Designing an antibody against a J domain-containing protein

The target was a J domain-containing protein from Pseudomonadota, possibly just one domain of it: MRDPYEVLGVTPTAADEAIKTAYRKAARLYHPDKNPDPSAAARFRDIQAAYELLADPARRRDYDLLRQRNLIDDPLAEATSLWASYIEKVIS

The starting antibody Fv, numbered sequentially along each chain, was: VH: QVQLQQSGSEMARPGASVKLPCKASGDTISPGGFHWVKQRHGHGPEWIGNIYLVLDLVNYAEKFKNKVTLTVDRSSRTVYMHLSRLTSEDSAVYYCTRFGFLRSYLYWGQGTSLTVSS VL: DILMTQTPLSLPVSLGDQASISCRSSQNLLYSDGGNDLEWYLQRPGQSPKLLIYKASNRASGVPDRFSGSGSGTDFTLKISRVEAEDLGIYYCFQAAHMRITFGGGTKLEIK

Predicted complex (target, then binder):
């Protein structure tokens, strides 16, 4: 699962309003009713998931903390594991 | 957790309009939006449309685009479905629904039973 | 829109029987992530739908292991290995993309 900041095209230090603006732009671009690209639905789902994580201050703080701790060792592997772990915690 | 509170029963006369509420509580961040579903007695459910609160977008099934208007009151976190020019065919149970966190699965309101009669 | 077709419309059973319900979609529901975007719900009289199976084959939390979902692409099956009284009601399959939800016509599971 991709890093939500990369999915939205913003830096990890972006302000909440910048994240919302990026989400609205990306989600409107890939909206399946407006975008005939076969991959638009998958991109739209990723964009929505990224915003759902980053829009909540508590979820964002938890993600940022774990992301920062894990960037030194293996950033790609740790970001993927963090995302999967967070999903499992919230779903269960 | 998401909870969707709907009114239980609504009565209306033919030709009138009605406004059905769906109030969300719990995890209220929902970029996937809110959907409305109609189920007539003895029939299968059918999708009416959806409203995306952060995107400010509304989509309707073709059958319903001239019958239904979806709106939101953001301060009370309530989505409304407005039905106009009511007929007996509008008598049904109307459900609101939305996905849980990270598109886990759908949460459903208890439904509003609308009766349109003379 | 994606059309969803369920068979049978009515399925009379005795308690303890196996039951099998078929769902067919007009379009392939297999997405590039390997998931089939199909859910199975049970609706008891006067109640909201209750999720049984998501992504075609995953049981929802609290759903007994006598329920199993299978299939891929356009053809899907829900099986109940030993029907119990609480399993009676109307079963729906549906696809639930972010934009639109479409439903099967329902299968009423009832005592013979």
């Amino acid at each position: 699962m991709r890093d939500p900041y990369e999915v939205l095209g913003v830096t990890p230090t972006a302000a909440d309003e910048a994240i919302k603006t990026a989400y609205r732009k990306a989600a409107r671009l890939y909206h399946p009713d407006k975008n005939p690209d076969p991959s638009a639905a998958a991109r739209f789902r990723d964009i929505q998931a990224a915003y759902e994580l980053l829009a909540d201050p508590a979820r964002r703080r938890d993600y940022d903390l774990l992301r920062q701790r894990n960037l030194i060792d293996d950033p790609l592997a740790e970001a993927t594991s963090l995302w999967a772990s967070y999903i499992e915690k919230v779903i269960s | 957790q998401v909870q969707l509170q709907q009114s239980g029963s609504e009565m209306a006369r033919p030709g009138a309009s009605v406004k059905l509420p769906c109030k969300a509580s719990g995890d209220t961040i929902s970029p996937g939006g809110f959907h409305w579903v109609k189920q007539r007695h003895g029939h299968g459910p059918e999708w009416i449309g959806n409203i995306y609160l952060v995107l400010d977008l509304v989509n309707y099934a073709e059958k319903f685009k001239n019958k239904v208007t979806l709106t939101v009151d953001r301060s009370s976190r309530t989505v409304y479905m407005h039905l106009s020019r009511l007929t007996s065919e509008d008598s049904a149970v109307y459900y609101c629904t939305r996905f849980g966190f990270l598109r886990s699965y759908l949460y459903w309101g208890q439904g509003t039973s609308l009766t349109v009669s003379s | 829109d994606i059309l969803m077709t369920q068979t049978p419309l009515s399925l009379p059973v005795s308690l303890g029987d196996q039951a099998s319900i078929s769902c067919r979609s007009s379009q392939n529901l297999l997405y590039s992530d390997g998931g089939n975007d199909l859910e199975w719900y049970l609706q008891r009289p006067g109640q909201s739908p209750k999720l049984l199976i998501y992504k075609a084959s995953n049981r929802a939390s609290g759903v007994p292991d006598r329920f199993s979902g299978s299939g891929s692409g356009t053809d899907f099956t829900l099986k109940i290995s030993r029907v119990e009284a609480e399993d009676l009601g109307i079963y729906y399959c549906f696809q639930a993309a972010h934009m639109r939800i479409t439903f099967g016509g329902g299968t009423k599971l009832e005592i013979k």

Every structure here was modeled, and every binding outcome was a prediction rather than a measurement.

With heavy-chain Tyr52Glu and light-chain Tyr31Asp and Asp37Tyr in place, the target was predicted to be engaged better than by the starting design. Heavy-chain position 52, in CDR-H2, traded packing on target Phe44 for a hydrogen bond to target His31. In CDR-L1, the salt bridge to target Arg45 passed from position 37 to 31. No swap could be credited alone, but this variant became the incumbent.

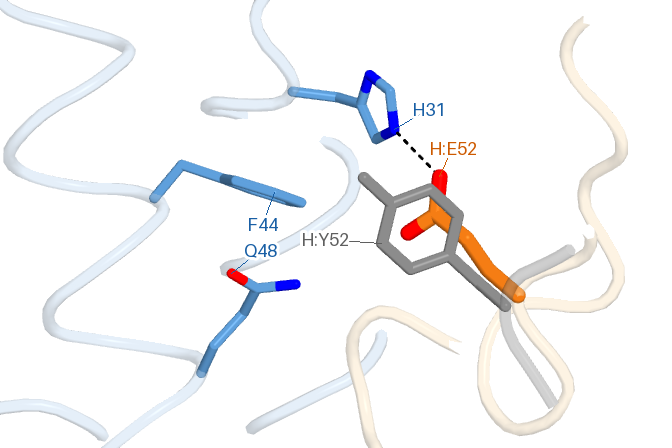
Heavy-chain Tyr52Glu near target His31, Phe44 and Gln48, with the old side chain gray, the new one orange and the target blue. Each close-up shows one of several predicted models, with close polar atoms joined by dashes; the text counts only contacts that most of the models share.

Carrying heavy-chain Leu57Tyr, Gly100Ser and Phe101Tyr, the modeled complex appeared more stable than the incumbent. Tyr57 settled against target His31 and Lys34. In CDR-H3, Ser100 supplied a hydroxyl that hydrogen-bonded to target Glu52, and heavy-chain Arg98 gained a salt bridge there. The ring at 101 moved from around target Leu53 and Val90 onto Arg45, Gln48 and Ala49. All three swaps were carried forward.

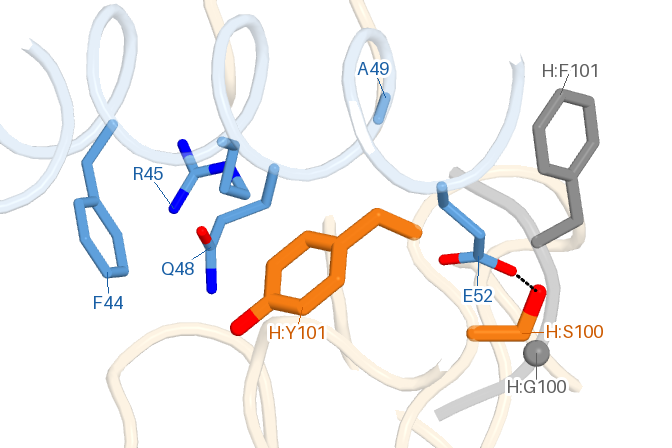
Heavy-chain Phe101Tyr and Gly100Ser near target Arg45, Gln48, Ala49 and Glu52, with the old binder laid onto the new pose.

Next came heavy-chain Glu52Arg and Asp56Glu with light-chain Asp31Gly. The predicted hold was far looser, with no reliable pose. The original acids had paired with target His31, Arg24 and Arg45, respectively, so reversing, lengthening and removing them may have spoiled the match to these basic side chains.

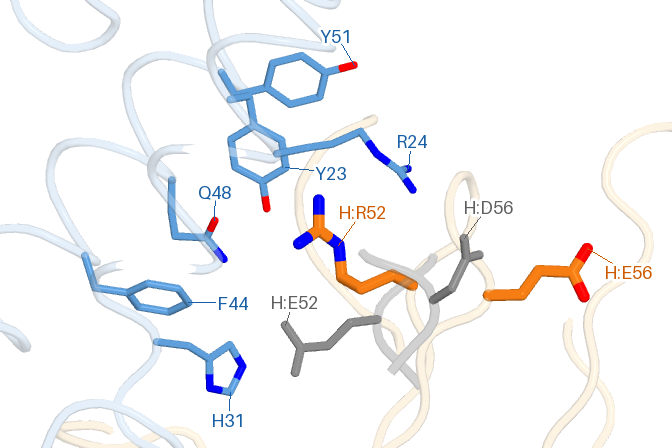
Heavy-chain Glu52Arg and Asp56Glu laid onto the earlier pose, near target Arg24 and His31.

With light-chain Asp31Tyr alone, the target was predicted to be engaged about as well as by the incumbent. The ring lost the salt bridge but packed on target Ala41, Ala42 and Arg45, while light-chain Asp33 took over the charge pairing. Apparently a neighbor could supply the acid. The incumbent stayed.

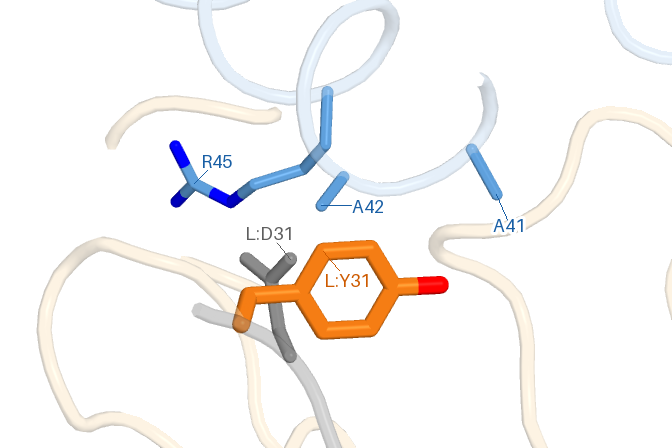
Light-chain Asp31Tyr near target Ala41, Ala42 and Arg45.

Carrying heavy-chain Asp56Phe, Arg98Leu and Arg103Pro, the modeled complex appeared far less stable and had no trustworthy pose. Asp56 had formed a salt bridge with target Arg24, Arg98 another with target Glu52, and Arg103 a hydrogen bond to the backbone of target Ile91. The nonpolar replacements could offer none of these.

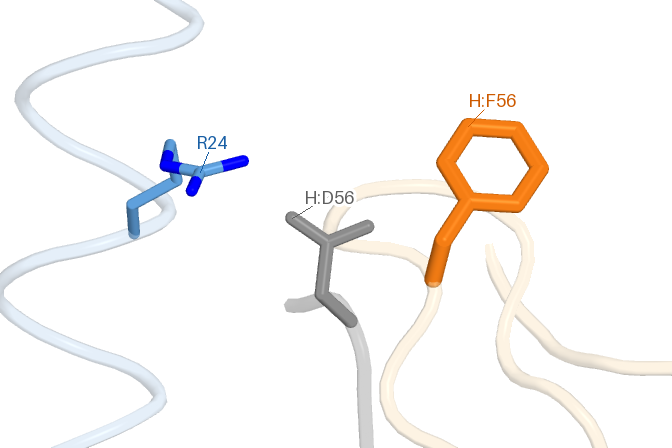
Heavy-chain Asp56Phe laid onto the earlier pose, near target Arg24.

Heavy-chain Pro31Tyr, Phe99Asn and Tyr101Phe made the predicted hold far looser. In CDR-H1, proline had nestled against target Tyr23, Gln48, Tyr51 and Glu52, its backbone hydrogen-bonded to Tyr23. Tyrosine lost Tyr23 and Gln48, perhaps through bulk. Phe101 kept its predecessor's contacts, and position 99 still only grazed the target.

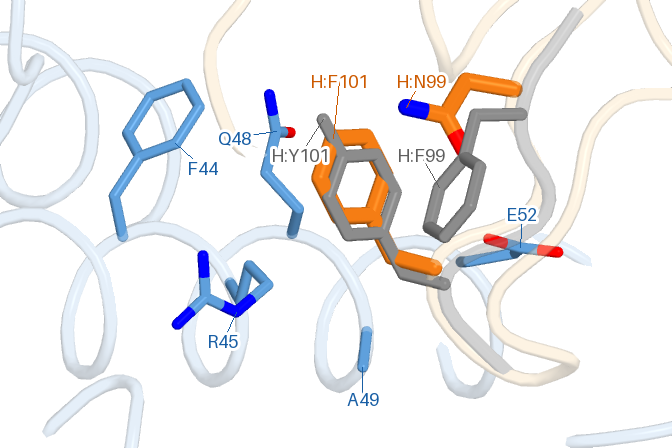
Heavy-chain Tyr101Phe and Phe99Asn, with target Phe44, Arg45, Gln48, Ala49 and Glu52.

With heavy-chain Pro31Leu and Phe99Ser and light-chain Leu30Pro, the target was predicted to be engaged worse than by the incumbent. Light-chain Pro30 gained a backbone hydrogen bond to target Arg45, but heavy-chain Leu31 reached only target Tyr51 and Ala55, and Ser99 made no lasting contact. Either heavy-chain swap might have been costly.

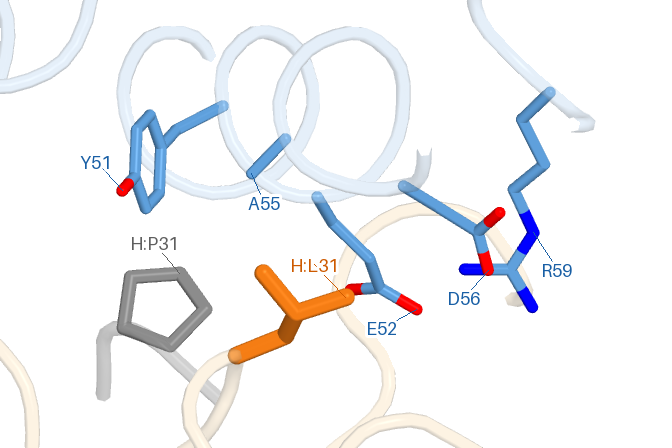
Heavy-chain Pro31Leu near target Tyr51, Glu52 and Ala55, with the old binder laid onto the new pose.

Carrying heavy-chain Gly32Arg and Ser100Glu and light-chain Asp31Ser, the modeled complex appeared far less stable. Arg32 formed a salt bridge with target Glu52, but Glu100 put a like charge beside that same acid, replacing a hydrogen bond. Heavy-chain Pro31 also came away from target Tyr23, and light-chain Ser31 held target Arg45 by a hydrogen bond instead of a salt bridge.

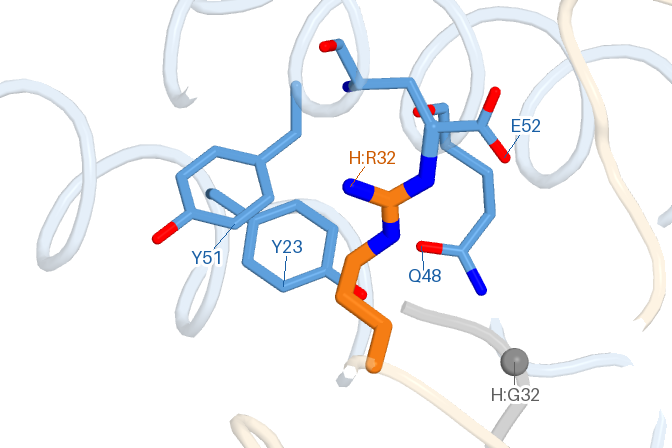
Heavy-chain Gly32Arg near target Tyr23, Gln48, Tyr51 and Glu52, with the old binder laid onto the new pose.

Then came heavy-chain Pro31Glu and Leu102Phe with light-chain Arg100Lys. The predicted hold was far looser. Glu31 kept only packing on target Tyr23, and its charge probably suited the neighborhood of target Glu52 poorly. Phe102 exchanged target Ala49 and Arg59 for Ile87 and Val90, while heavy-chain Arg103 lost target Ile91. Lys100 gave up a marginal contact with target Asp33.

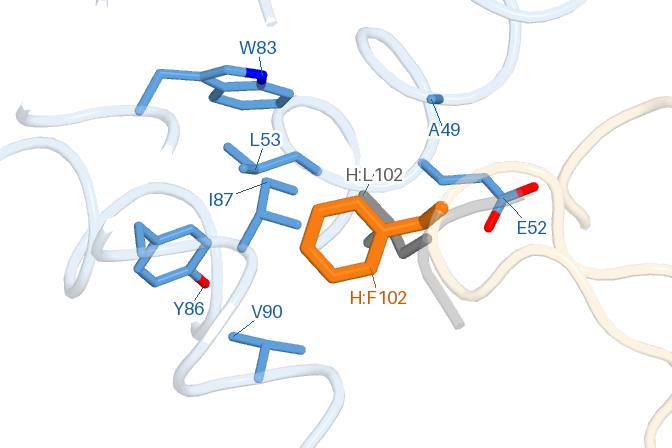
Heavy-chain Leu102Phe near target Ala49, Glu52, Leu53, Ile87 and Val90.

With heavy-chain Asp56Thr, Phe99Leu and Ser100Thr, the target was predicted to be engaged far worse, and no dependable pose emerged. Threonine at 56 could not keep the salt bridge to target Arg24, and branching at 100 may have crowded the hydrogen bond to target Glu52. Position 99 had little direct contact to lose.

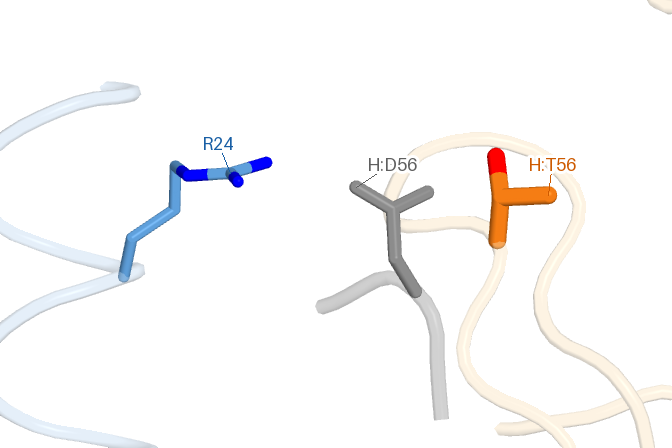
Heavy-chain Asp56Thr laid onto the earlier pose, near target Arg24.

Carrying heavy-chain Phe99Tyr alone, the modeled complex appeared more stable than the incumbent. Both rings merely brushed target Glu52, so the contacts did not explain the gain. The added hydroxyl might have helped shape CDR-H3. This variant became the incumbent.

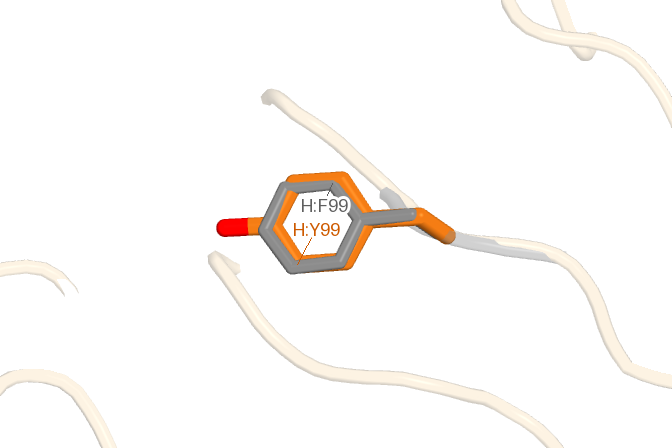
Heavy-chain Phe99Tyr, with no target residue close enough to draw.

Heavy-chain Thr28Ser and Val58Ile with light-chain Ala60Phe left the predicted hold neither tighter nor looser. None of these positions steadily touched the target before or after, which probably explained the tolerance. The swaps were not kept.

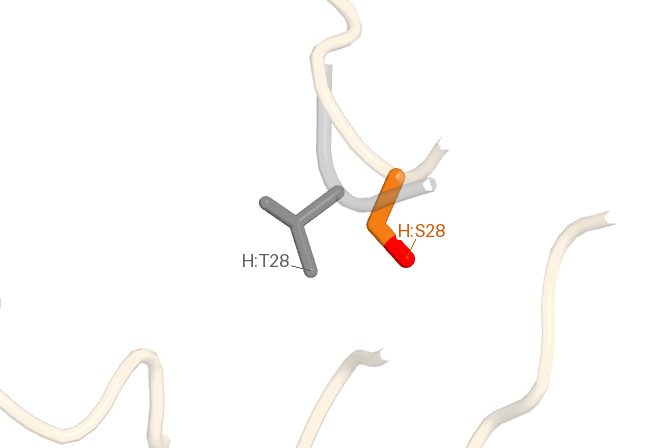
Heavy-chain Thr28Ser, with no target residue close enough to draw.

With heavy-chain Val54Ala alone, the target was predicted to be engaged far worse than by the incumbent. In CDR-H2, valine had packed among target Lys20, Tyr23 and Tyr51. Alanine kept the backbone hydrogen bond to target Arg24 but packed only on Tyr23, suggesting that valine's methyl groups filled an important space.

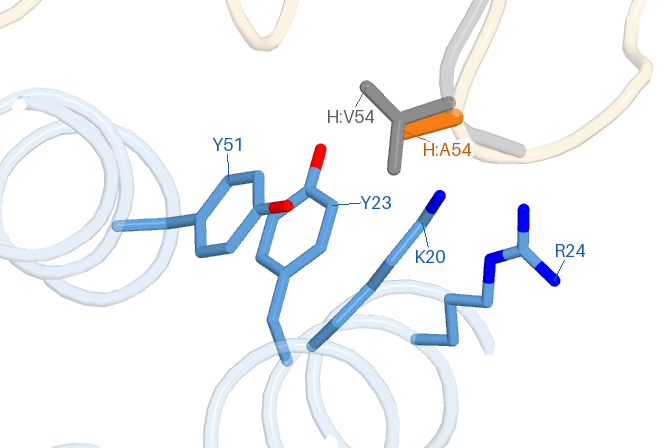
Heavy-chain Val54Ala near target Lys20, Tyr23, Arg24 and Tyr51.

Carrying heavy-chain Pro31Ala and Gly33Thr and light-chain Gly35Asn, the modeled complex appeared about as stable as the incumbent. Ala31 retained only target Tyr51, Thr33 skimmed target Gln48, and Asn35 stayed out of contact. Proline's wider contacts were thus dispensable in this combination, hinting that small size mattered more. The incumbent remained.

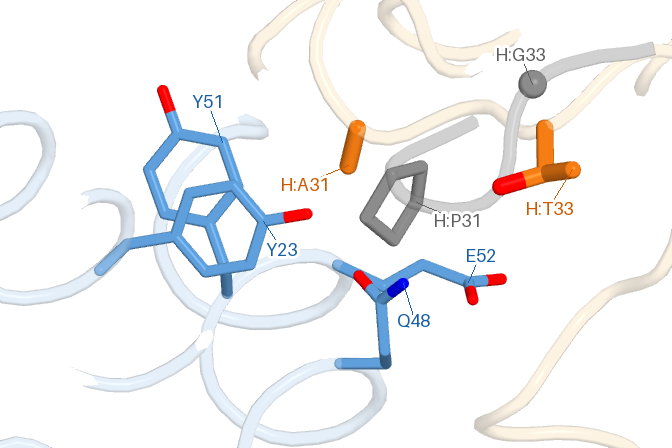
Heavy-chain Pro31Ala and Gly33Thr near target Tyr23, Gln48, Tyr51 and Glu52.

Heavy-chain Val54Thr, Tyr57Arg and Arg98Asp made the predicted hold far looser, leaving no credible pose. Threonine would put a hydroxyl into valine's nonpolar packing site, and arginine would replace a ring on target His31 with a positive charge near target Arg28 and Lys34. Arg98 had no steady target contact in this incumbent, so its part was unclear.

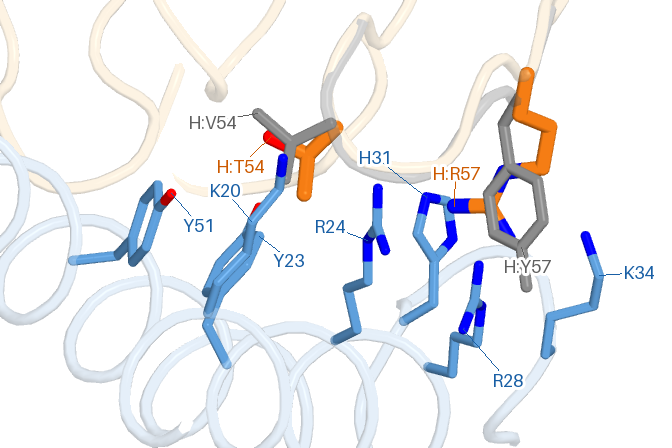
Heavy-chain Val54Thr and Tyr57Arg laid onto the earlier pose, near target Tyr23, Arg28, His31, Lys34 and Tyr51.

With heavy-chain Tyr57Trp and Tyr101Asp and light-chain Asp31Ile, the target was predicted to be engaged far worse, again without a reliable pose. Tryptophan may have been too large beside target His31. The other swaps removed both a ring packed on target Arg45 and an acid paired with it.

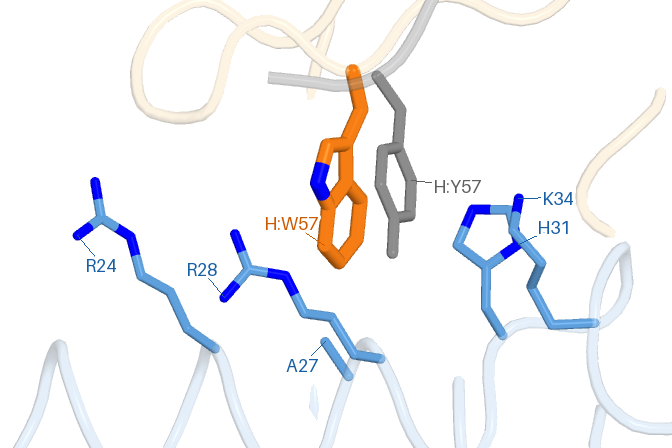
Heavy-chain Tyr57Trp laid onto the earlier pose, near target Arg28, His31 and Lys34.

The best design overall carried heavy-chain Tyr52Glu, Leu57Tyr, Phe99Tyr, Gly100Ser and Phe101Tyr, with light-chain Tyr31Asp and Asp37Tyr. It was predicted to bind far better than the start, through a confidently modeled interface.

Its sequence was: VH: QVQLQQSGSEMARPGASVKLPCKASGDTISPGGFHWVKQRHGHGPEWIGNIELVLDYVNYAEKFKNKVTLTVDRSSRTVYMHLSRLTSEDSAVYYCTRYSYLRSYLYWGQGTSLTVSS VL: DILMTQTPLSLPVSLGDQASISCRSSQNLLDSDGGNYLEWYLQRPGQSPKLLIYKASNRASGVPDRFSGSGSGTDFTLKISRVEAEDLGIYYCFQAAHMRITFGGGTKLEIK

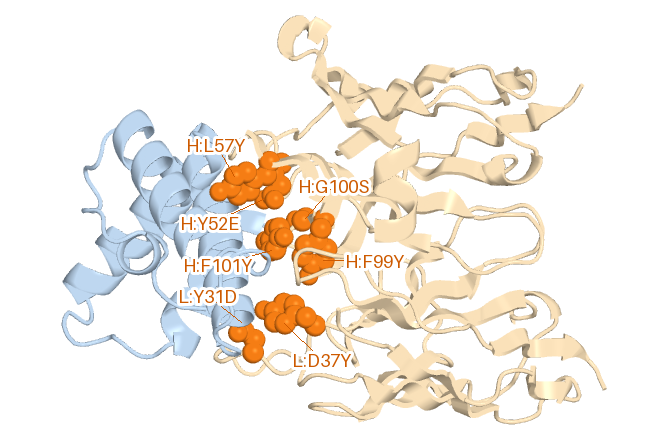
The whole final complex, with the target pale blue, the binder pale orange and side chains that differ from the start as orange spheres.

So what did this target want? On the heavy chain, the predictions most clearly favored valine over alanine at 54, against target Lys20, Tyr23 and Tyr51, and tyrosine over phenylalanine at 99. Less directly, they favored a small residue at 31, glutamate at 52 and tyrosine at 57 beside target His31, serine at 100 for target Glu52, an aromatic ring at 101 over target Arg45 to Ala49, and leucine at 102 against target Leu53. On the light chain, they favored a CDR-L1 acid for target Arg45, though not necessarily at 31.

The predictions argued against shrinking heavy-chain Val54. With less certainty, since the swaps came in groups, they also disfavored enlarging heavy-chain Pro31, placing an acid beside target Glu52, bringing arginine toward target His31, and replacing heavy-chain Asp56, although its salt bridge to target Arg24 was not seen in the final model.